Nanobody variants against a Nocardia DUF6924 protein

The surface this nanobody covers combines helix, strand and loops on its target, a DUF6924 domain-containing protein from Nocardia. All structures and effects below come from comparing computed models, and none is measured.

Target sequence: MLDTVYDDTPLIRTDYSDPARWDMMRRVVTTPNEDECAAYVEFIEDRAYRNLTFDRVLDLVPANFRHRMLIVADAITMNSAELPLLCVDLETDTYGRALRVIAAELHSIENNISIVNMYFSEFIDAADGDEIFRGF

Starting nanobody: EVQLLESGGGEVQPGGSLRLSCAASGFTISENIMSWYRQAPGKQREWVSVITRSGGTNYAESVKGRFTISRDNAKNTLYLQMSSLRAEDTAVYYCAKYDISPLRAELYWGQGTLVTVKP

Predicted complex (target, then binder):
Amino acid sequence: MLDTVYDDTPLIRTDYSDPARWDMMRRVVTTPNEDECAAYVEFIEDRAYRNLTFDRVLDLVPANFRHRMLIVADAITMNSAELPLLCVDLETDTYGRALRVIAAELHSIENNISIVNMYFSEFIDAADGDEIFRGF
Amino acid sequence: EVQLLESGGGEVQPGGSLRLSCAASGFTISENIMSWYRQAPGKQREWVSVITRSGGTNYAESVKGRFTISRDNAKNTLYLQMSSLRAEDTAVYYCAKYDISPLRAELYWGQGTLVTVKP
Repeated sequence: MLDTVYDDTPLIRTDYSDPARWDMMRRVVTTPNEDECAAYVEFIEDRAYRNLTFDRVLDLVPANFRHRMLIVADAITMNSAELPLLCVDLETDTYGRALRVIAAELHSIENNISIVNMYFSEFIDAADGDEIFRGF
Repeated sequence: EVQLLESGGGEVQPGGSLRLSCAASGFTISENIMSWYRQAPGKQREWVSVITRSGGTNYAESVKGRFTISRDNAKNTLYLQMSSLRAEDTAVYYCAKYDISPLRAELYWGQGTLVTVKP
């Protein structure tokens, strides 16, 4: 079970097979881009969350959860060159939708969802033909 | 072909109770994440409740303690038991199935059933 609130958007590690790829993902996510944007995330490394399926991740969300989005770094994230993170929509109008977002663009969805500036559907609509969001 | 058919809507007095049903065909409810949504006149559709494949449940804060999501796997039917109904609960209620892939999760919607809570 997750806490009801974190300082920043929670990012859950569910794949522990590659420490170097994990460290690279964290570096990409937290390094400001040329526009000075970075994602504001709290990294959650609990071995009890290893290899969780999507619905088991949703089971972790407590009542009164204060965040609008949850981020998952799983085996697909670690095994793909662009480090595509699974972003899970927790807003009331689209709860439980999800989208892959490359690590270099995580700031875009994380920042805009956290400040209630954009809807999750705008990122879904902007995803590439392979269903991965790589920026606007 | 996936089909979701909601029923059980109607008019009810404040404080009353109502049970909505969502009959599913073309898939097995227990093998899918299922949810209820609602849309009040002039408002965006909003999430009400979810039940996961493992049977875990969650609720929007506005309905927690008053609404209960459940399923009957033998009848392949999703339910929403509503109690302590208020005027702000007036809406069209939708059943939804999640289509899940490794890359995204999306929603497939039913046609809706109207619940009217009289003033």

Residues are numbered sequentially along each chain, not by an antibody scheme. Each step mutates the template, meaning the best binder so far.

Step 1. Binder Asn58, in CDR2, hydrogen-bonds to the target's Tyr95 and Val61 backbone, while Leu107, in CDR3, rests against target Arg97. With valine in place of Asn58 and glutamine in place of Leu107, would the complex be more or less stable?

Prediction: Far less stable, so the template stays. No reliable pose emerges. Valine cannot make asparagine's side-chain hydrogen bonds, but either mutation could be responsible.

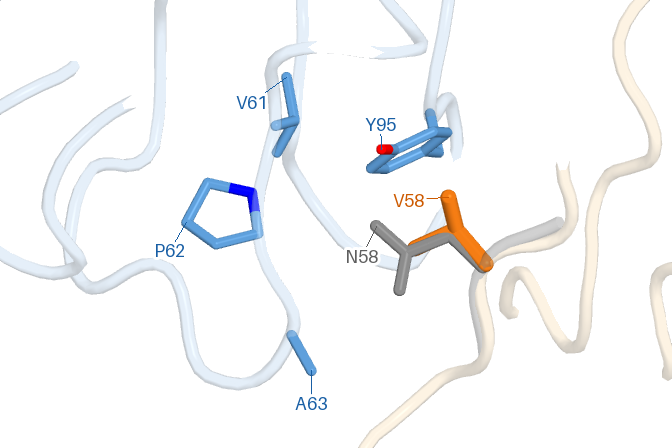
Valine (orange) in place of Asn58 (gray), overlaid on the template's pose, with target Val61, Pro62, Ala63 and Tyr95 (blue). Dashes in these pictures mark polar contacts in a single prediction; the discussion ignores those that don't recur across predictions.

Step 2. Binder Arg53, in CDR2, forms a salt bridge with target Asp55. Ala105, in CDR3, touches target Phe54 and Arg97 and pairs backbones with target Ala98. How does a variant with isoleucine in place of Arg53 and valine in place of Ala105 fare?

Prediction: Far better, and both mutations enter the template. Ile53 meets target Asp55 through packing and a backbone hydrogen bond. Val105 keeps the backbone pairing and nestles against target Phe54 and Ala98, while binder Glu106 gains a salt bridge to target Arg97. Fuller nonpolar packing may help, though neither mutation can be credited alone.

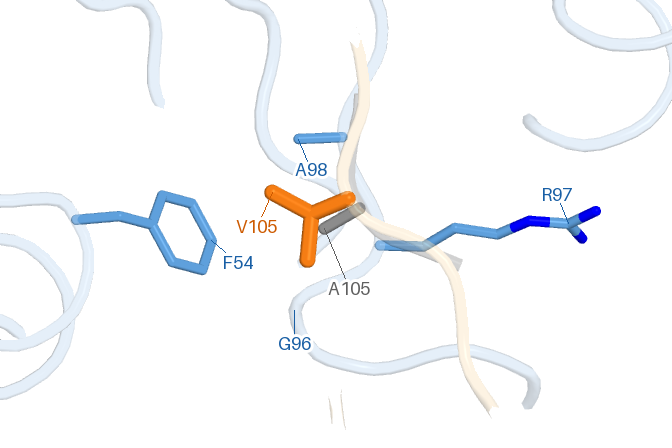
Valine in place of Ala105, with target Phe54, Gly96, Arg97 and Ala98.

Step 3. Binder Ser54, in CDR2, hydrogen-bonds to target Asp59, and Leu107 now lacks a consistent partner. Is binding lower or higher with methionine in place of Ser54 and histidine in place of Leu107?

Prediction: Much lower, and both are dropped. The variant cannot be placed with confidence, so loss of the serine hydroxyl is only a possible cause.

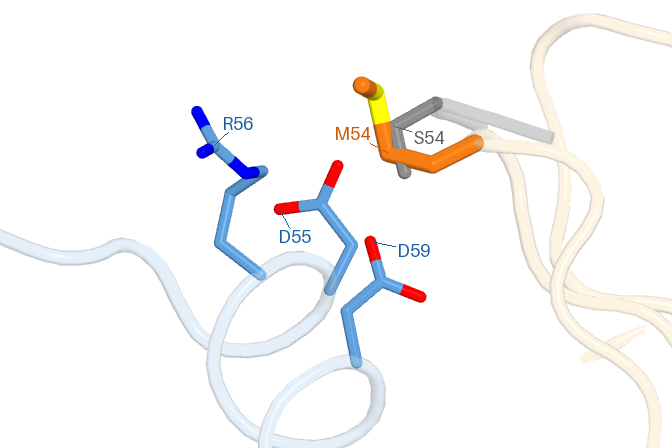
Methionine in place of Ser54, with target Asp55, Arg56 and Asp59.

Step 4. Binder Glu106, in CDR3, lies against target Arg97 in a salt bridge. What happens to affinity with aspartate in place of Glu106?

Prediction: Affinity rises, and Asp106 is kept. The salt bridge survives without the packing. A shorter side chain may cost less freedom to hold still, but the contacts do not explain the gain.

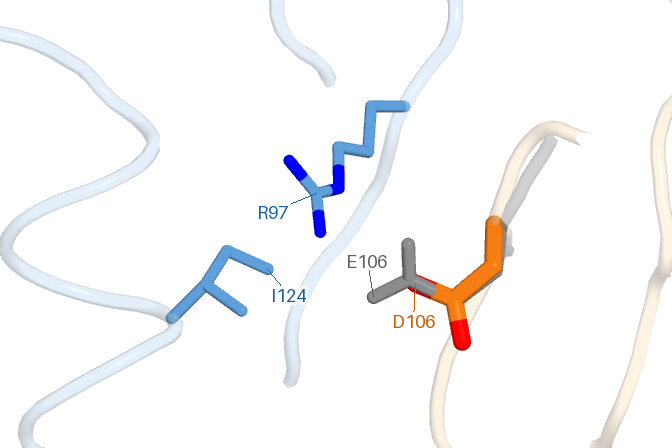
Aspartate in place of Glu106, with target Arg97 and Ile124.

Step 5. Binder Thr52, in CDR2, touches target Leu58 and hydrogen-bonds to target Asp59. Would tyrosine in place of Thr52 make the complex more or less stable?

Prediction: Far less stable, so threonine stays. The model finds no convincing arrangement, perhaps because the ring is too large for this site.

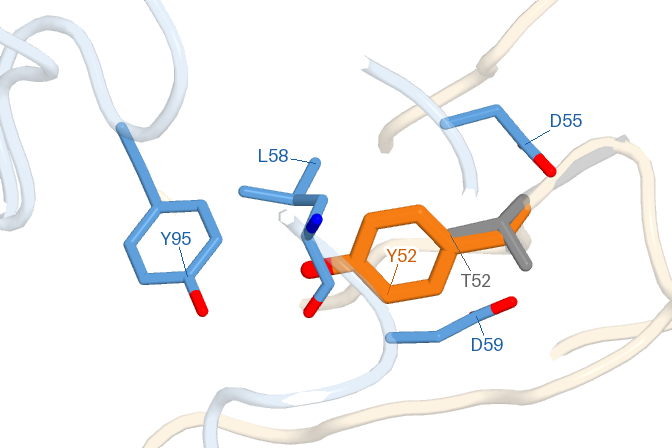
Tyrosine in place of Thr52, overlaid on the template's pose, with target Asp55, Leu58, Asp59 and Tyr95.

Step 6. Binder Val105 sits against target Phe54 and Ala98. How does isoleucine in place of Val105 fare against the template?

Prediction: It fares worse, and valine remains. Isoleucine keeps the same partners and backbone bond, so the contacts offer no explanation. Its extra carbon may overfill a snug space.

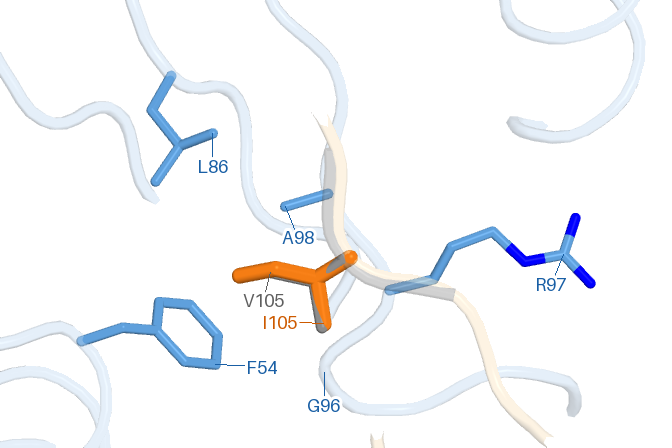
Isoleucine in place of Val105, with target Phe54, Leu86, Arg97 and Ala98.

Step 7. In the current template, binder Leu107 leans on target Arg97. Is binding lower or higher with isoleucine in place of Leu107?

Prediction: Higher, and Ile107 joins the template. It reaches target Thr94 as well as Arg97, although binder Asp106 loses its salt bridge. Branching nearer the backbone seems to suit this surface.

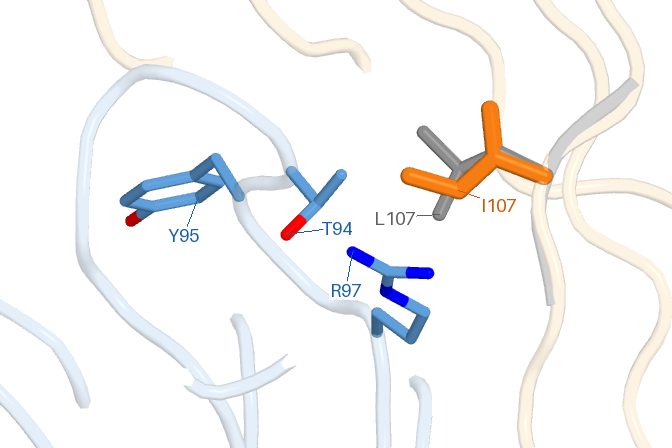
Isoleucine in place of Leu107, with target Thr94, Tyr95 and Arg97.

Step 8. Binder Val105 still contacts target Phe54 and Ala98. What happens to affinity with threonine in place of Val105?

Prediction: Affinity falls, so the template is unchanged. Thr105 retains those contacts and adds target Arg97, and the salt bridge from binder Asp106 returns. Threonine is shaped like valine, so the likely cost is a polar hydroxyl in nonpolar surroundings.

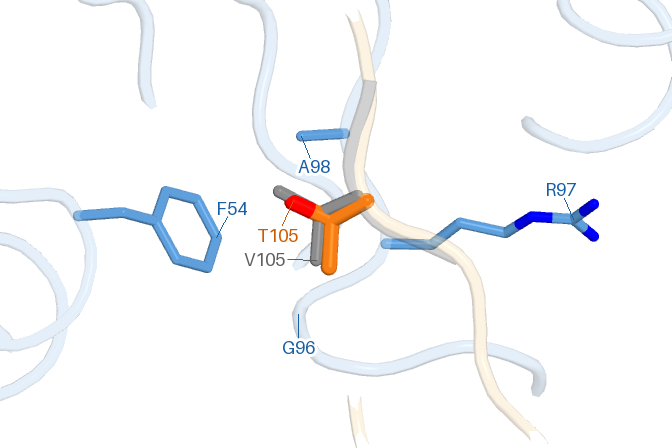
Threonine in place of Val105, with target Phe54, Gly96, Arg97 and Ala98.

Step 9. Binder Val50, in CDR2, only grazes target Leu58 and Tyr95. Would the complex be more or less stable with methionine in place of Val50?

Prediction: About equally stable, and valine is retained. Methionine makes fuller contact with both residues, and binder Trp47 gains a backbone hydrogen bond to target Thr92. Ordering a flexible side chain may offset these gains.

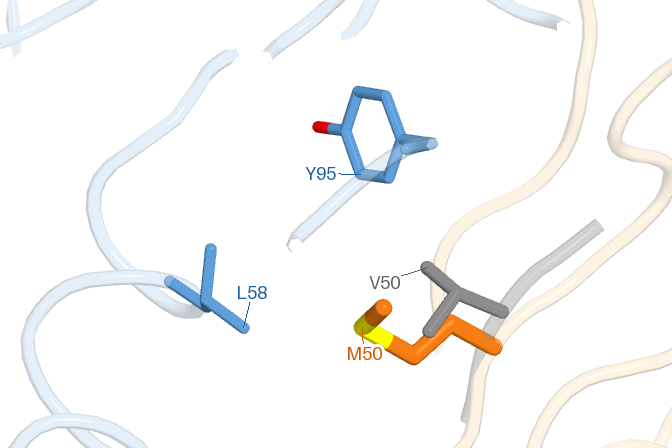
Methionine in place of Val50, with target Leu58 and Tyr95.

Step 10. Binder Gly56, in CDR2, brushes target Asp59, while Val105 adjoins target Phe54 and Ala98. How does the binder fare with isoleucine in place of Gly56 and threonine in place of Val105?

Prediction: Worse, and neither is kept. Ile56 presses on target Asp59, but Thr105 no longer touches target Phe54. Despite some gains elsewhere, binder Ile33 loses target Phe54 and Asp55, and binder Ile53 loses its hydrogen bond. Threonine is already unfavorable alone, leaving the effect of Ile56 unclear.

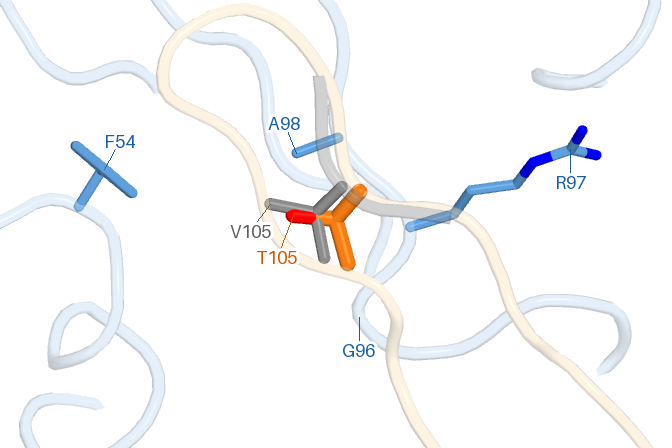
Threonine in place of Val105 in the double mutant, with target Phe54, Arg97 and Ala98.

Step 11. Binder Ser54 hydrogen-bonds to target Asp55 and Asp59, and Ile107 touches target Thr94 and Arg97. Is binding lower or higher with arginine in place of Ser54 and aspartate in place of Ile107?

Prediction: Much lower, so the template stands. Both charges look complementary to the target, yet no dependable pose results. Crowding at binder position 54 or lost nonpolar contact at 107 could be the cause.

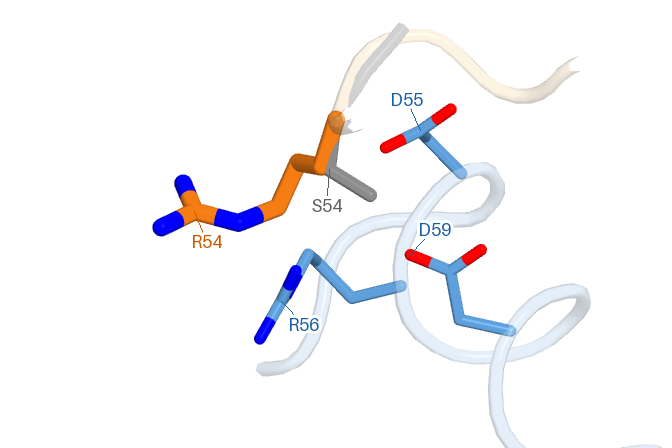
Arginine in place of Ser54, overlaid on the template's pose, with target Asp55, Arg56 and Asp59.

Step 12. Binder Leu103, in CDR3, touches target Arg100 and Ile132, pairing backbones with that arginine. What happens to affinity with proline in place of Leu103?

Prediction: Affinity falls sharply, and leucine stays. Proline keeps a backbone bond to target Arg100 and adds contact with target Glu131, which also forms a salt bridge with binder Arg104. However, binder Pro102 and Ile53 lose their backbone hydrogen bonds. Consecutive prolines may strain the loop.

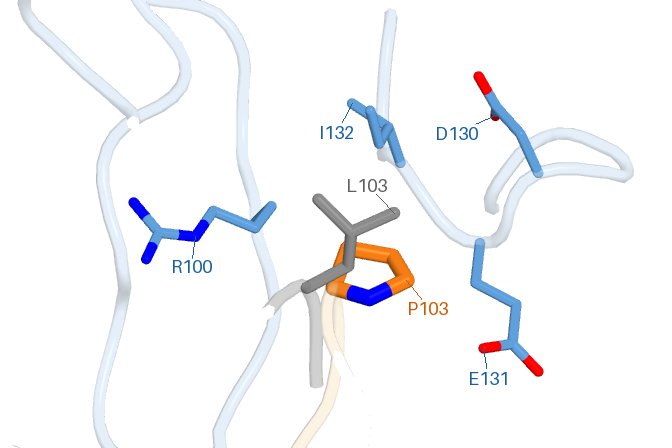
Proline in place of Leu103, with target Arg100, Asp130, Glu131 and Ile132.

Step 13. Binder Ile100, in CDR3, rests on target Phe54, and Leu103 on target Arg100 and Ile132. With alanine in place of Ile100 and glutamate in place of Leu103, would the complex be more or less stable?

Prediction: Less stable, and both are set aside. Ala100 makes no lasting contact. Glu103 keeps the backbone bond but loses the packing and sits near the like charge of target Glu131. Either mutation could account for the decline.

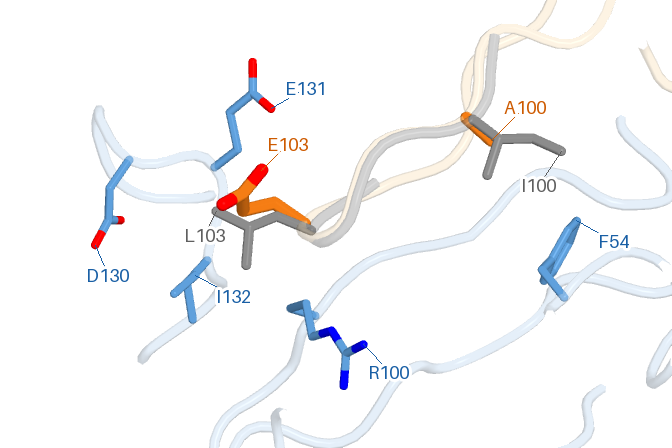
Alanine in place of Ile100 and glutamate in place of Leu103, with target Phe54, Arg100, Glu131 and Ile132.

Step 14. Binder Thr52 still touches target Leu58 and hydrogen-bonds to target Asp59. How does histidine in place of Thr52 fare?

Prediction: It fares worse, so threonine remains. Histidine hydrogen-bonds to target Asp55 and Asp59, but binder Ser54 loses its bond to the latter, and binder Ile33 parts from target Leu58. As with tyrosine, bulk probably disturbs the fit.

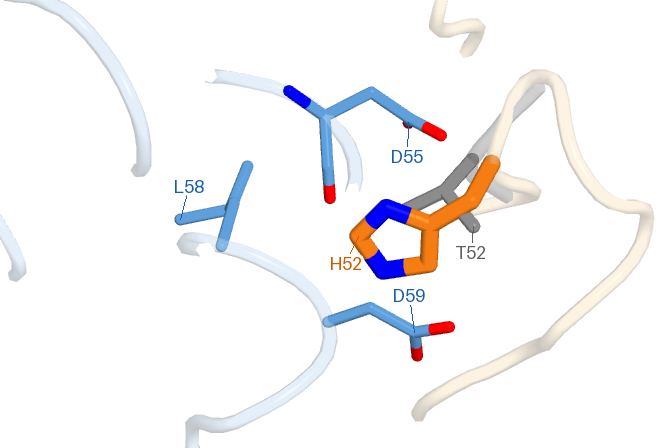
Histidine in place of Thr52, with target Asp55, Leu58 and Asp59.

Step 15. Binder Ile53 lies against target Asp55, and Asn58 hydrogen-bonds to the target's Val61 backbone. Is binding lower or higher with glutamate in place of Ile53 and lysine in place of Asn58?

Prediction: Much lower, and neither is adopted. Glu53 brings negative charge beside target Asp55, which loses its bond to the backbone of binder Ser54. Lys58 bonds to the target's Leu58 backbone instead and touches target Tyr95. Repulsion and the loss of asparagine are both plausible causes.

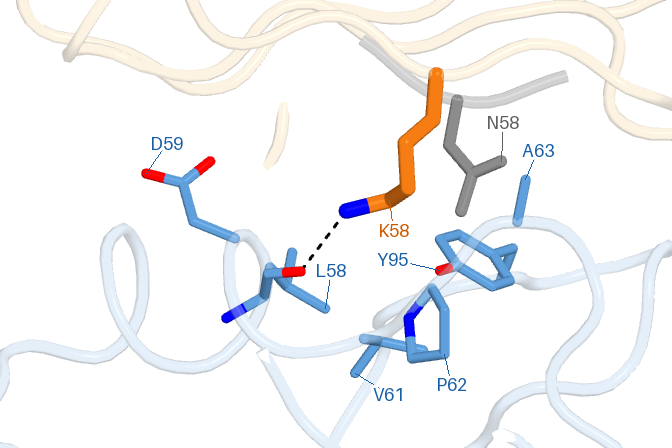
Lysine in place of Asn58, with target Leu58, Asp59, Val61 and Tyr95.

The best design carries Ile53, Val105, Asp106 and Ile107. It is predicted to bind far better than the starting nanobody, with a confidently modelled interface.

Its sequence: EVQLLESGGGEVQPGGSLRLSCAASGFTISENIMSWYRQAPGKQREWVSVITISGGTNYAESVKGRFTISRDNAKNTLYLQMSSLRAEDTAVYYCAKYDISPLRVDIYWGQGTLVTVKP

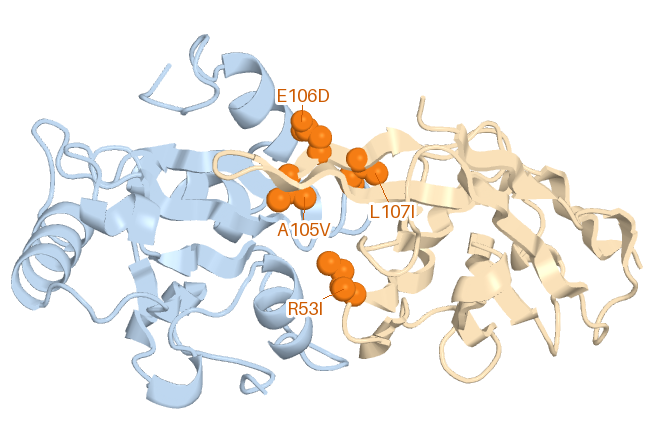
The final complex, with the target pale blue, the binder pale orange and side chains differing from the start as orange spheres.

In the binder's CDR3, the predictions favor nonpolar side chains of the right shape: Ile100 and Val105 against target Phe54, Leu103 against target Arg100 and Ile132, and Ile107 against target Thr94 and Arg97. Binder positions 103 and 105 also pair backbones with the target strand, and aspartate is preferred to glutamate at 106.

Facing the target's acidic helix, they favor small hydroxyl-bearing residues at binder positions 52 and 54, with isoleucine accepted at 53. Binder Asn58 bonds to the adjoining loop, although the evidence for 53, 54, 58 and 100 comes only from paired mutations. Binder Ile33 on the helix, and Tyr37, Trp47 and Tyr98 around target Tyr95, supply further contacts that go untested.

The predictions argue against rings at binder position 52, proline at 103, a larger or polar replacement for Val105 and, more tentatively, acidic residues near target Asp55 or Glu131. Added contacts alone do not reliably improve the computed binding.